A methionine on an exposed β-strand lies at the heart of this site on a GSKIP domain-containing protein from Aureobasidium. A 63-residue minibinder covers it with a helix and pairs with the strand that carries it. All structures here, and all verdicts on whether binding rises, falls or holds, are computed rather than measured.

Target: MTYEPPEGTVLPTNTFASDLAEISGIRDQILANGFALFPDRSTIEVIVMSAEFPETGWYGARLVDISDRHLLLGRQFAQAVPEALGQLLQETCDAIRDSYLLQNYRSLYPSLT

Starting binder: PPSLWDAVYDLAKNSDDEGTSVIHRLDDGSEVRLTLVRKEPGRSIVRVSRVDGPDIYFQIIRL

The predicted pose of the binder on its target:
Amino acid sequence: MTYEPPEGTVLPTNTFASDLAEISGIRDQILANGFALFPDRSTIEVIVMSAEFPETGWYGARLVDISDRHLLLGRQFAQAVPEALGQLLQETCDAIRDSYLLQNYRSLYPSLT
Amino acid sequence: PPSLWDAVYDLAKNSDDEGTSVIHRLDDGSEVRLTLVRKEPGRSIVRVSRVDGPDIYFQIIRL
């Protein structure tokens, strides 16, 4: 007993199968950055979400921990999957830089005890 | 607060039963109904239903 949408409704399709090689490379780099950012998490994955009706071209790439359903990064949107993944990749790079800057601050001010 | 996209993802993760629905409250106080329309390995589809607008369909793909 499956819900059926109204006649003429366009359900999302897997539109990025033809771009798999480009997507795979970007995804792998995002995951590498994700494991560096969150070394205590073992189940990090990359997902792509799209909102395709009535508007087209809304995509969001997200870094998630599937064990606790927690969104780790990825709050921006794009009109194409590779662009959305590029934005997520940039978010991971920015987060690494910010984490490194915080570590440098703590190195300048070690425990006062 | 949880965004619509976060609520869509949560429904897709929390249920394996197609047809399951929840009510989600938007930031403006209006409510939408989220329905898990399709659940496949690595692919889910969630419908967002509104009283005064067309349905919006979300697809979630695991890479």

Initially, binder Trp5, Val8 and Tyr9 in helix 1 and Ile60 in strand 4 surround that methionine, target Met49. Binder residues 57, 59, 61 and 63 make backbone hydrogen bonds with target Glu52, Ser50, Val48 and Val46, respectively.

Round 1 makes Y57F in strand 4, where the tyrosine rests against target Thr9, Leu11 and Pro12. The variant shows a predicted loss in affinity and is set aside. Only a hydroxyl is removed, but the complex cannot be modelled reliably, so the cause is unclear.

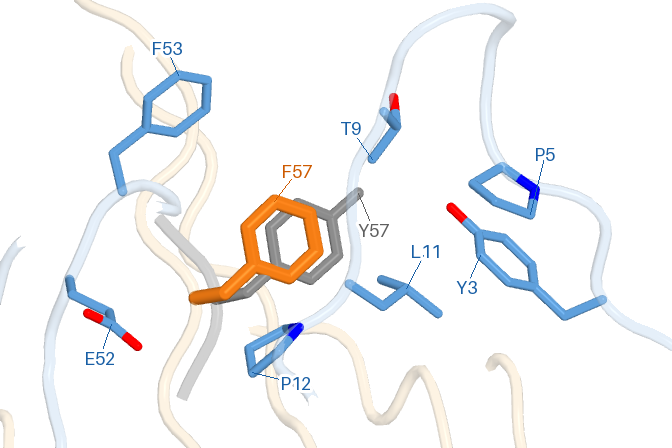
Y57F near target Thr9, Leu11, Pro12 and Glu52, with the old side chain gray, the new one orange and target residues blue. Only one of the repeated predictions is pictured each time, with dashes for its possible hydrogen bonds; the text counts only contacts that most of the models share.

Round 2 makes K13L/I61V; the helix lysine touches target Arg69, and the strand isoleucine target Phe16. The predicted effect on binding is positive, and this becomes the running best. Both contacts persist, hydrogen bonds now link binder Leu13 and Tyr9 to target Arg69, and binder Arg62 settles against target Ile47 and Ile66. Removing a positive charge beside an arginine may help, although neither substitution is tested alone.

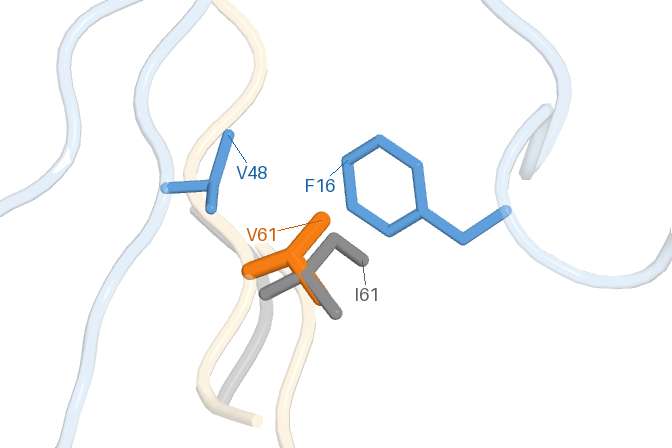
I61V with target Phe16 and Val48.

Round 3 makes Y9F/L11H/V61I/R62K. Binder Tyr9 touches target Ile47, Met49, Val64 and Arg69, binder Leu11 has no stable partner, Val61 meets target Phe16, and binder Arg62 pairs with target Glu45. The modelled interface is likely equal to that of the running best, which stands. Phe9 trades target Arg69 for target Arg62, Ile61 leaves Phe16, and Lys62 touches Glu45 without a salt bridge. These shifts may be minor or may offset one another.

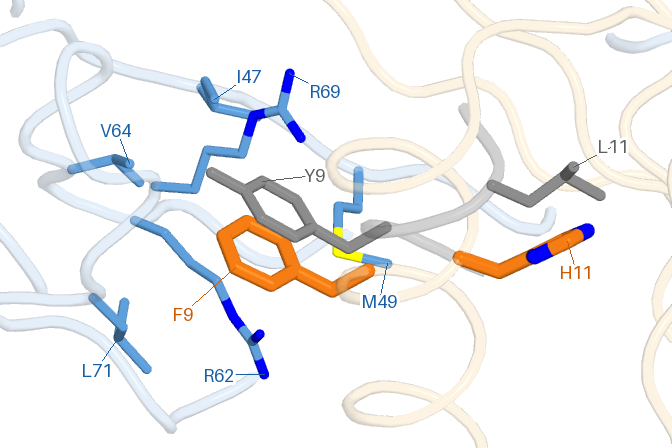
Y9F/L11H with target Ile47, Met49, Arg62, Val64 and Arg69.

Round 4 makes V8T at a helix position touching target Met49. Predicted binding is steady, and valine stays. Threonine keeps that contact, probably because it shares valine's branched shape. A salt bridge from binder Asp6 to target Arg62 disappears without evident cost.

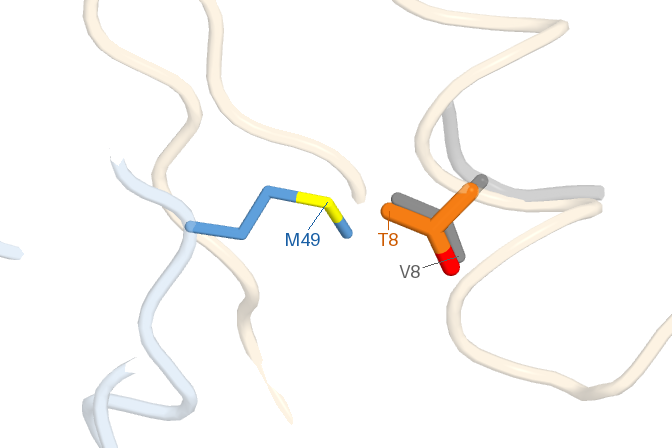
V8T beside target Met49.

Round 5 makes I56L in strand 4, where isoleucine leans on target Phe53. The variant shows essentially no change in computed affinity and is not kept. Leucine reaches the same ring, suggesting that either aliphatic shape serves.

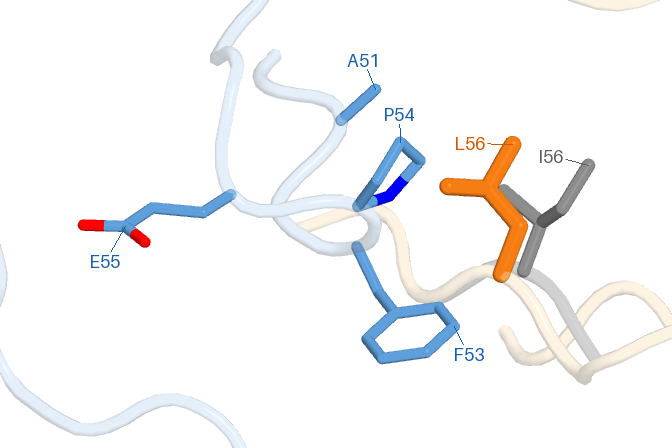
I56L with target Ala51, Phe53 and Pro54.

Round 6 makes Y9L, replacing the helix tyrosine that spans target Ile47, Met49 and Val64 and hydrogen-bonds to the Arg69 backbone. The computed effect on binding is positive, and Leu9 is carried forward. It contacts target Ile47, Met49 and Arg62, while the hydrogen bond and the binder's Asp6 salt bridge are lost and binder Tyr57 gains target Pro5. A compact aliphatic group plausibly fits this nonpolar patch well enough to outweigh the polar contacts.

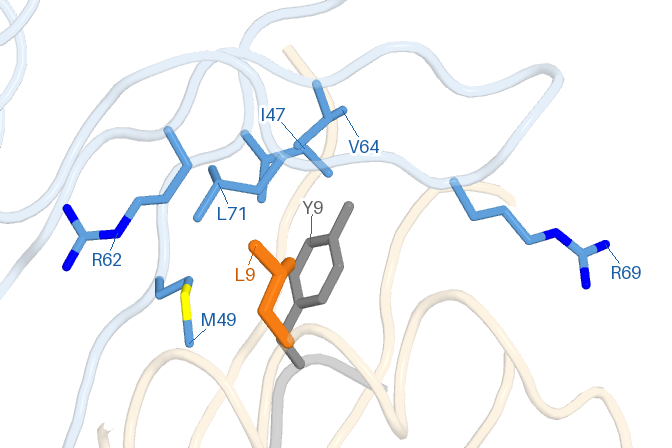
Y9L among target Ile47, Met49, Arg62, Val64 and Arg69.

Round 7 makes Y57I, where the tyrosine now lies against target Pro5. The predicted interface is likely on a par with the running best, so tyrosine remains. Isoleucine gives up Pro5 but keeps the backbone pairing with target Glu52, suggesting that the ring contact adds little here.

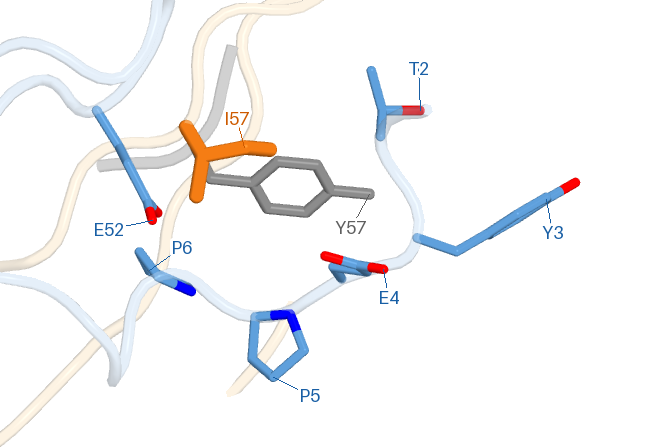
Y57I near target Tyr3, Pro5 and Glu52.

Round 8 makes N14F/D16P/R43Y/L63F. Binder Asn14 touches target Arg69, Asp16 in a loop and Arg43 in strand 3 lack lasting contacts, and the terminal Leu63 nestles among target Arg27, Val46, Val48 and Leu85. Predicted binding is far lower, and the set is dropped. Phe14 touches target Ile66 and Arg69, Tyr43 reaches target Asn14, and Phe63 exchanges packing against target Val46 for Ile23. Binder Leu13 also loses Arg69. The ring at 63 may fit poorly, or proline may strain the loop, but these causes cannot be separated.

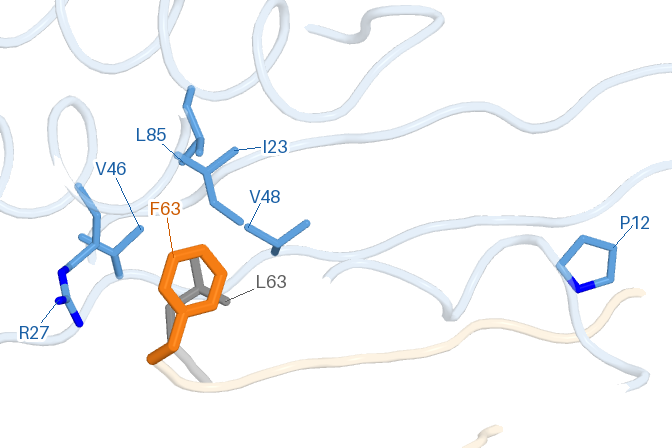
L63F among target Ile23, Arg27, Val46, Val48 and Leu85.

Round 9 makes V8I/N14D/D16Y/Y57S. Binder Val8, Asn14 and Tyr57 touch target Met49, Arg69 and Pro5, respectively, while Asp16 is free. The variant shows a large predicted loss in affinity and is discarded. Binder Asp14 and Asp10 form salt bridges with Arg69, and Ser57 adds a backbone bond to target Phe53. However, Ile8 only grazes Met49, binder Trp5 loses target Ala51 and Tyr59, and Leu9 loses target Ile47. The polar gains apparently cannot repay looser helix packing.

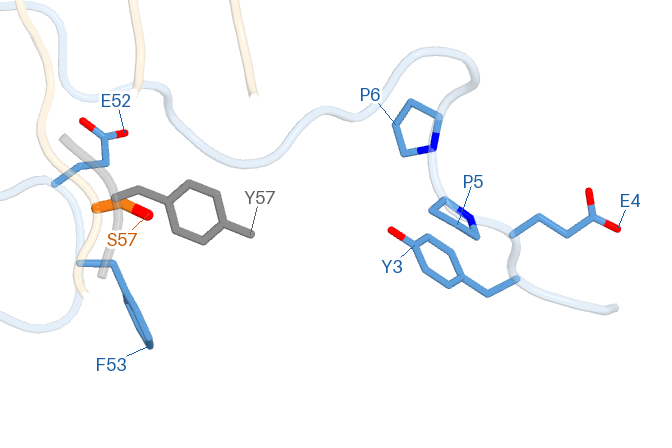
Y57S with target Pro5, Glu52 and Phe53.

Round 10 makes L9N/Q59E. Binder Leu9 covers target Ile47, Met49 and Arg62, and Gln59 pairs through its backbone with target Ser50. The predicted effect on binding is strongly negative, and neither is kept. Asn9 retains only Met49, while Glu59 preserves the pairing and the binder's Asp6 salt bridge returns. A polar amide on the nonpolar patch is a likely cause, though the new charge may contribute.

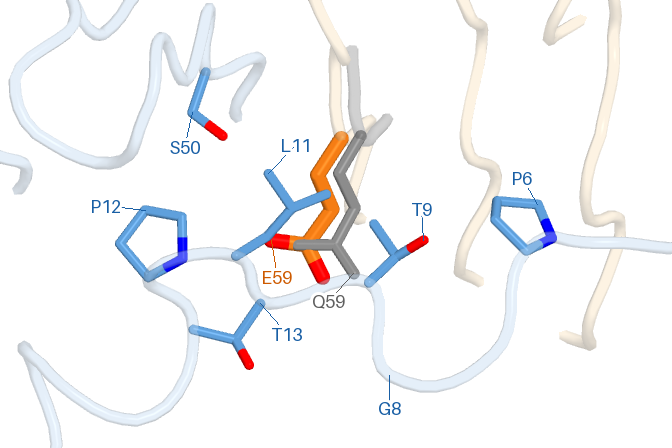
Q59E near target Pro12, Thr13 and Ser50.

Round 11 makes L9F/Y57R/F58W/R62A. Besides Leu9 on that patch, it replaces strand residues Tyr57 at target Pro5, Phe58 at target Ala51, and Arg62 at target Glu45, Ile47 and Ile66. The computed interface is likely far worse than that of the running best, which stands. No dependable bound arrangement emerges, so contacts cannot show which substitution is responsible.

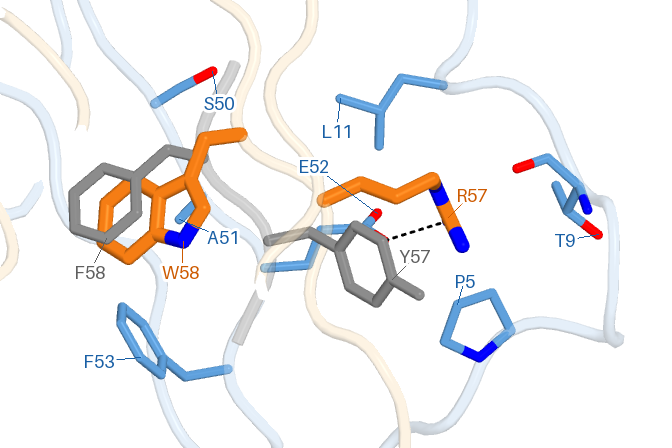
Y57R/F58W with target Pro5, Ala51, Glu52 and Phe53.

Round 12 makes R43K in strand 3, where the arginine currently has no persistent partner. Predicted binding is steady, and arginine stays. Lysine also remains clear of the target and preserves the charge, which probably explains the tolerance.

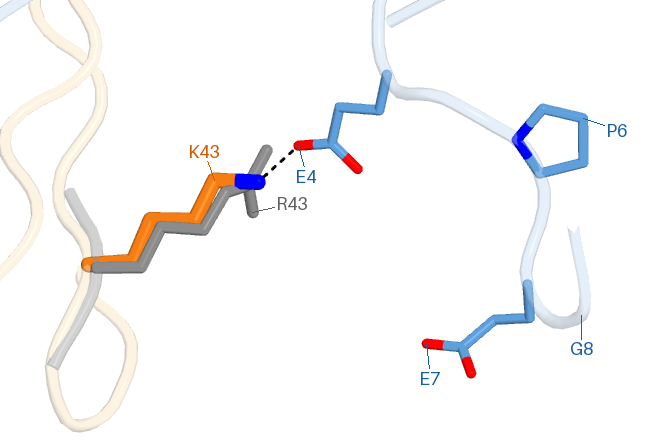
R43K with target Glu4, Pro6 and Glu7.

Round 13 makes I56L/Y57F at strand residues touching target Phe53 and Pro5. The variant shows no appreciable change in predicted affinity and is not adopted. Leu56 keeps Phe53, while Phe57 loses Pro5 but still pairs with target Glu52. The contrast with round 1 suggests that the cost of Y57F depends on the surrounding sequence.

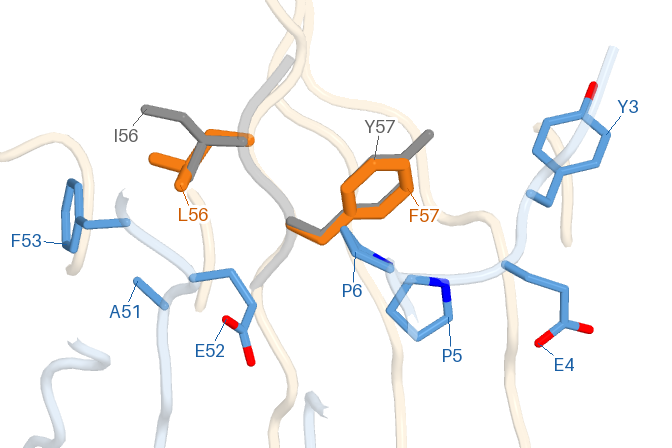
I56L/Y57F near target Pro5, Glu52 and Phe53.

Round 14 makes P1S/P2Q/L11F/Y57I. Binder Pro1, Pro2 and Leu11 have no stable partners, and Tyr57 touches target Pro5. The predicted effect on binding is positive, and all four join the running best. Ser1 brushes target Phe77, Gln2 meets target Arg75, Ile57 rests on target Pro12, and Phe11 stays out of contact. Since Y57I alone is neutral, the gain probably needs at least one of the others, perhaps through the new contacts at the start of the helix.

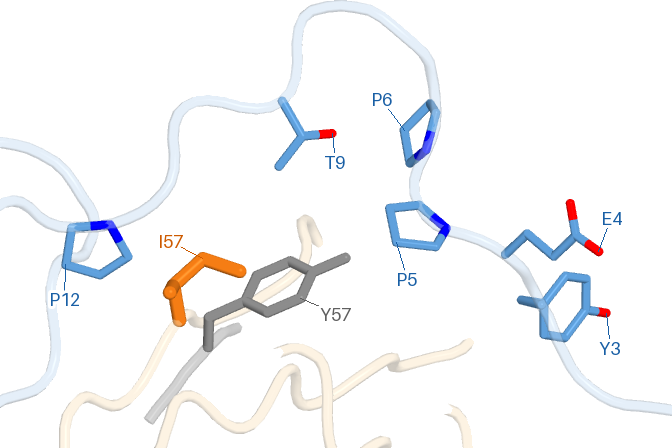
Y57I with target Pro5, Thr9 and Pro12.

Round 15 makes L13W/R43S. Binder Leu13 lies against target Arg69, and Arg43 now hydrogen-bonds to the backbone of target Pro12. Predicted binding is lower, and the pair is rejected. Trp13 adds target Val64 and His70, but Ser43 makes no bond and binder Leu9 loses target Arg62. Either the missing hydrogen bond or crowding by the indole could be responsible.

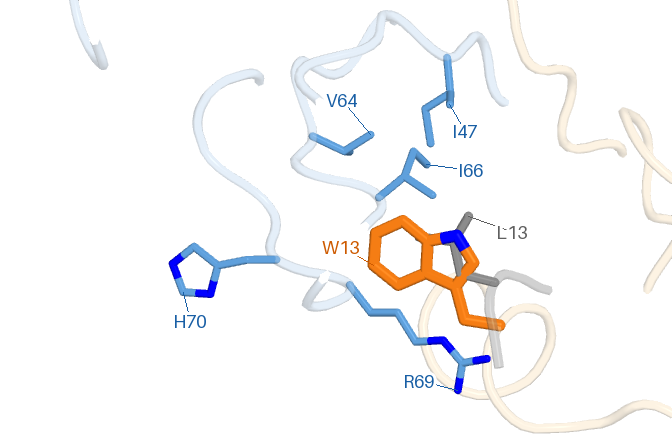
L13W among target Val64, Arg69 and His70.

Round 16 makes I56V/F58L in strand 4, where Ile56 touches target Phe53 and Phe58 covers target Met49 and Ala51. The variant shows a computed loss in affinity and is set aside. Val56 keeps its partner, but Leu58 loses Met49, as do binder Val8 and Ile60. The phenyl ring may organize the cluster around the methionine, although its role is not isolated.

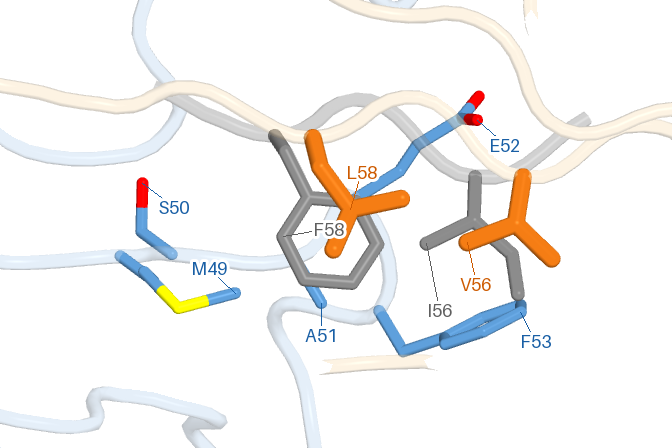
I56V/F58L with target Met49, Ala51 and Phe53.

Round 17 makes R62E/L63K. Binder Arg62 forms the salt bridge with target Glu45, and Leu63 occupies the pocket of target Arg27, Val46, Val48 and Leu85. The predicted interface is likely far worse than that of the running best, which is retained. Glu62 touches only target Ile47, and Lys63 keeps just a backbone hydrogen bond to Arg27, losing its packing and strand pairing. Repulsion from Glu45 and the cost of burying a lysine may both contribute.

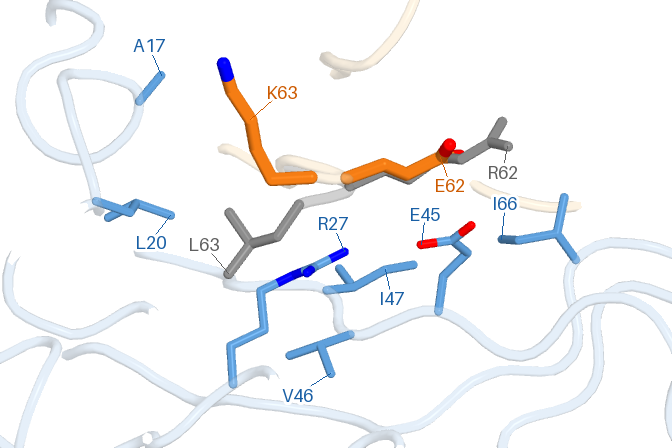
R62E/L63K with target Arg27, Glu45, Val46 and Ile47.

Round 18 makes L9M/R47H. Binder Leu9 sits on target Ile47, Met49 and Arg62, while Arg47 in strand 3 only skims target Pro5. Predicted binding is steady, and neither is adopted. Met9 exchanges target Ile47 for Val64, and His47 has no lasting contact. New salt bridges join binder Asp6 to target Arg62 and Arg75, and binder Asp10 to target Arg69. They bring no net gain, perhaps because surface charges are already well solvated.

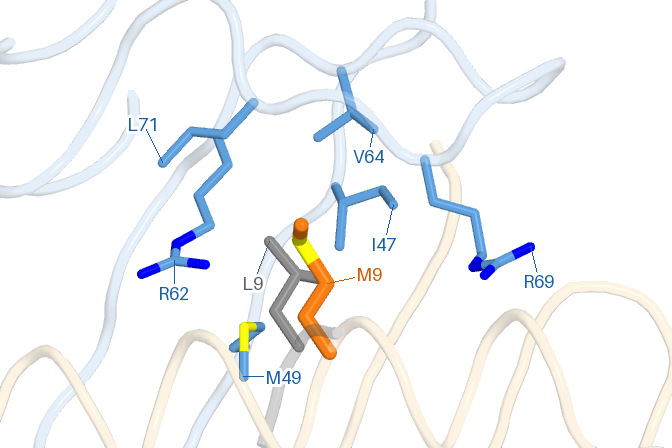
L9M among target Ile47, Met49, Arg62 and Val64.

The overall best design is that of round 14, carrying P1S/P2Q/Y9L/L11F/K13L/Y57I/I61V. It is predicted to bind far better than the start, and its interface is modelled with confidence.

Final binder: SQSLWDAVLDFALNSDDEGTSVIHRLDDGSEVRLTLVRKEPGRSIVRVSRVDGPDIIFQIVRL

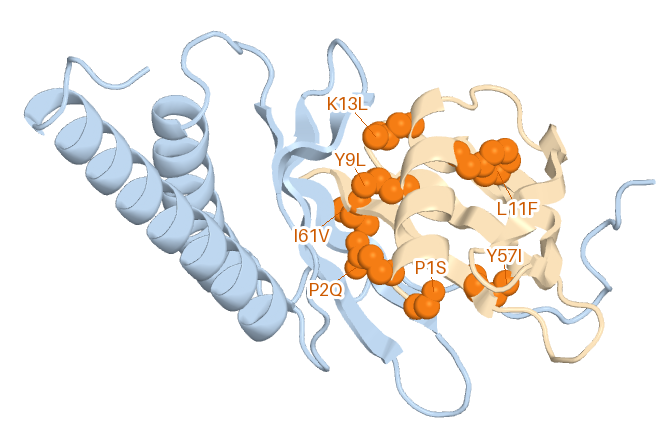
The final complex, with the target pale blue, the binder pale orange and side chains that differ from the start as orange spheres.

The predictions favor a binder that pairs its strand with target Val46 through Glu52 and encloses target Met49 in nonpolar side chains, here Trp5, Val8, Leu9, Phe58 and Ile60. Trp5 and Ile60 are never varied, so their importance is inferred from contacts. Leucine at binder position 9 is the only gain traced to a single substitution, and methionine appears tolerated there. Position 8 accepts small branched residues, 56 accepts isoleucine or leucine, and 58 appears best left as phenylalanine.

At the edges, the favored binder has Leu63 in the pocket by target Val46 and Leu85, a positive residue at 62 facing target Glu45, Leu13 beside target Arg69, and Ile57 and Arg43 at target Pro12. Variants with asparagine at 9, tryptophan at 13, serine or arginine at 57, glutamate or alanine at 62, or phenylalanine or lysine at 63 are predicted to bind less well, though each carries other substitutions too. Above all, the predictions favor preserving close nonpolar packing over adding salt bridges or bulk at the rim.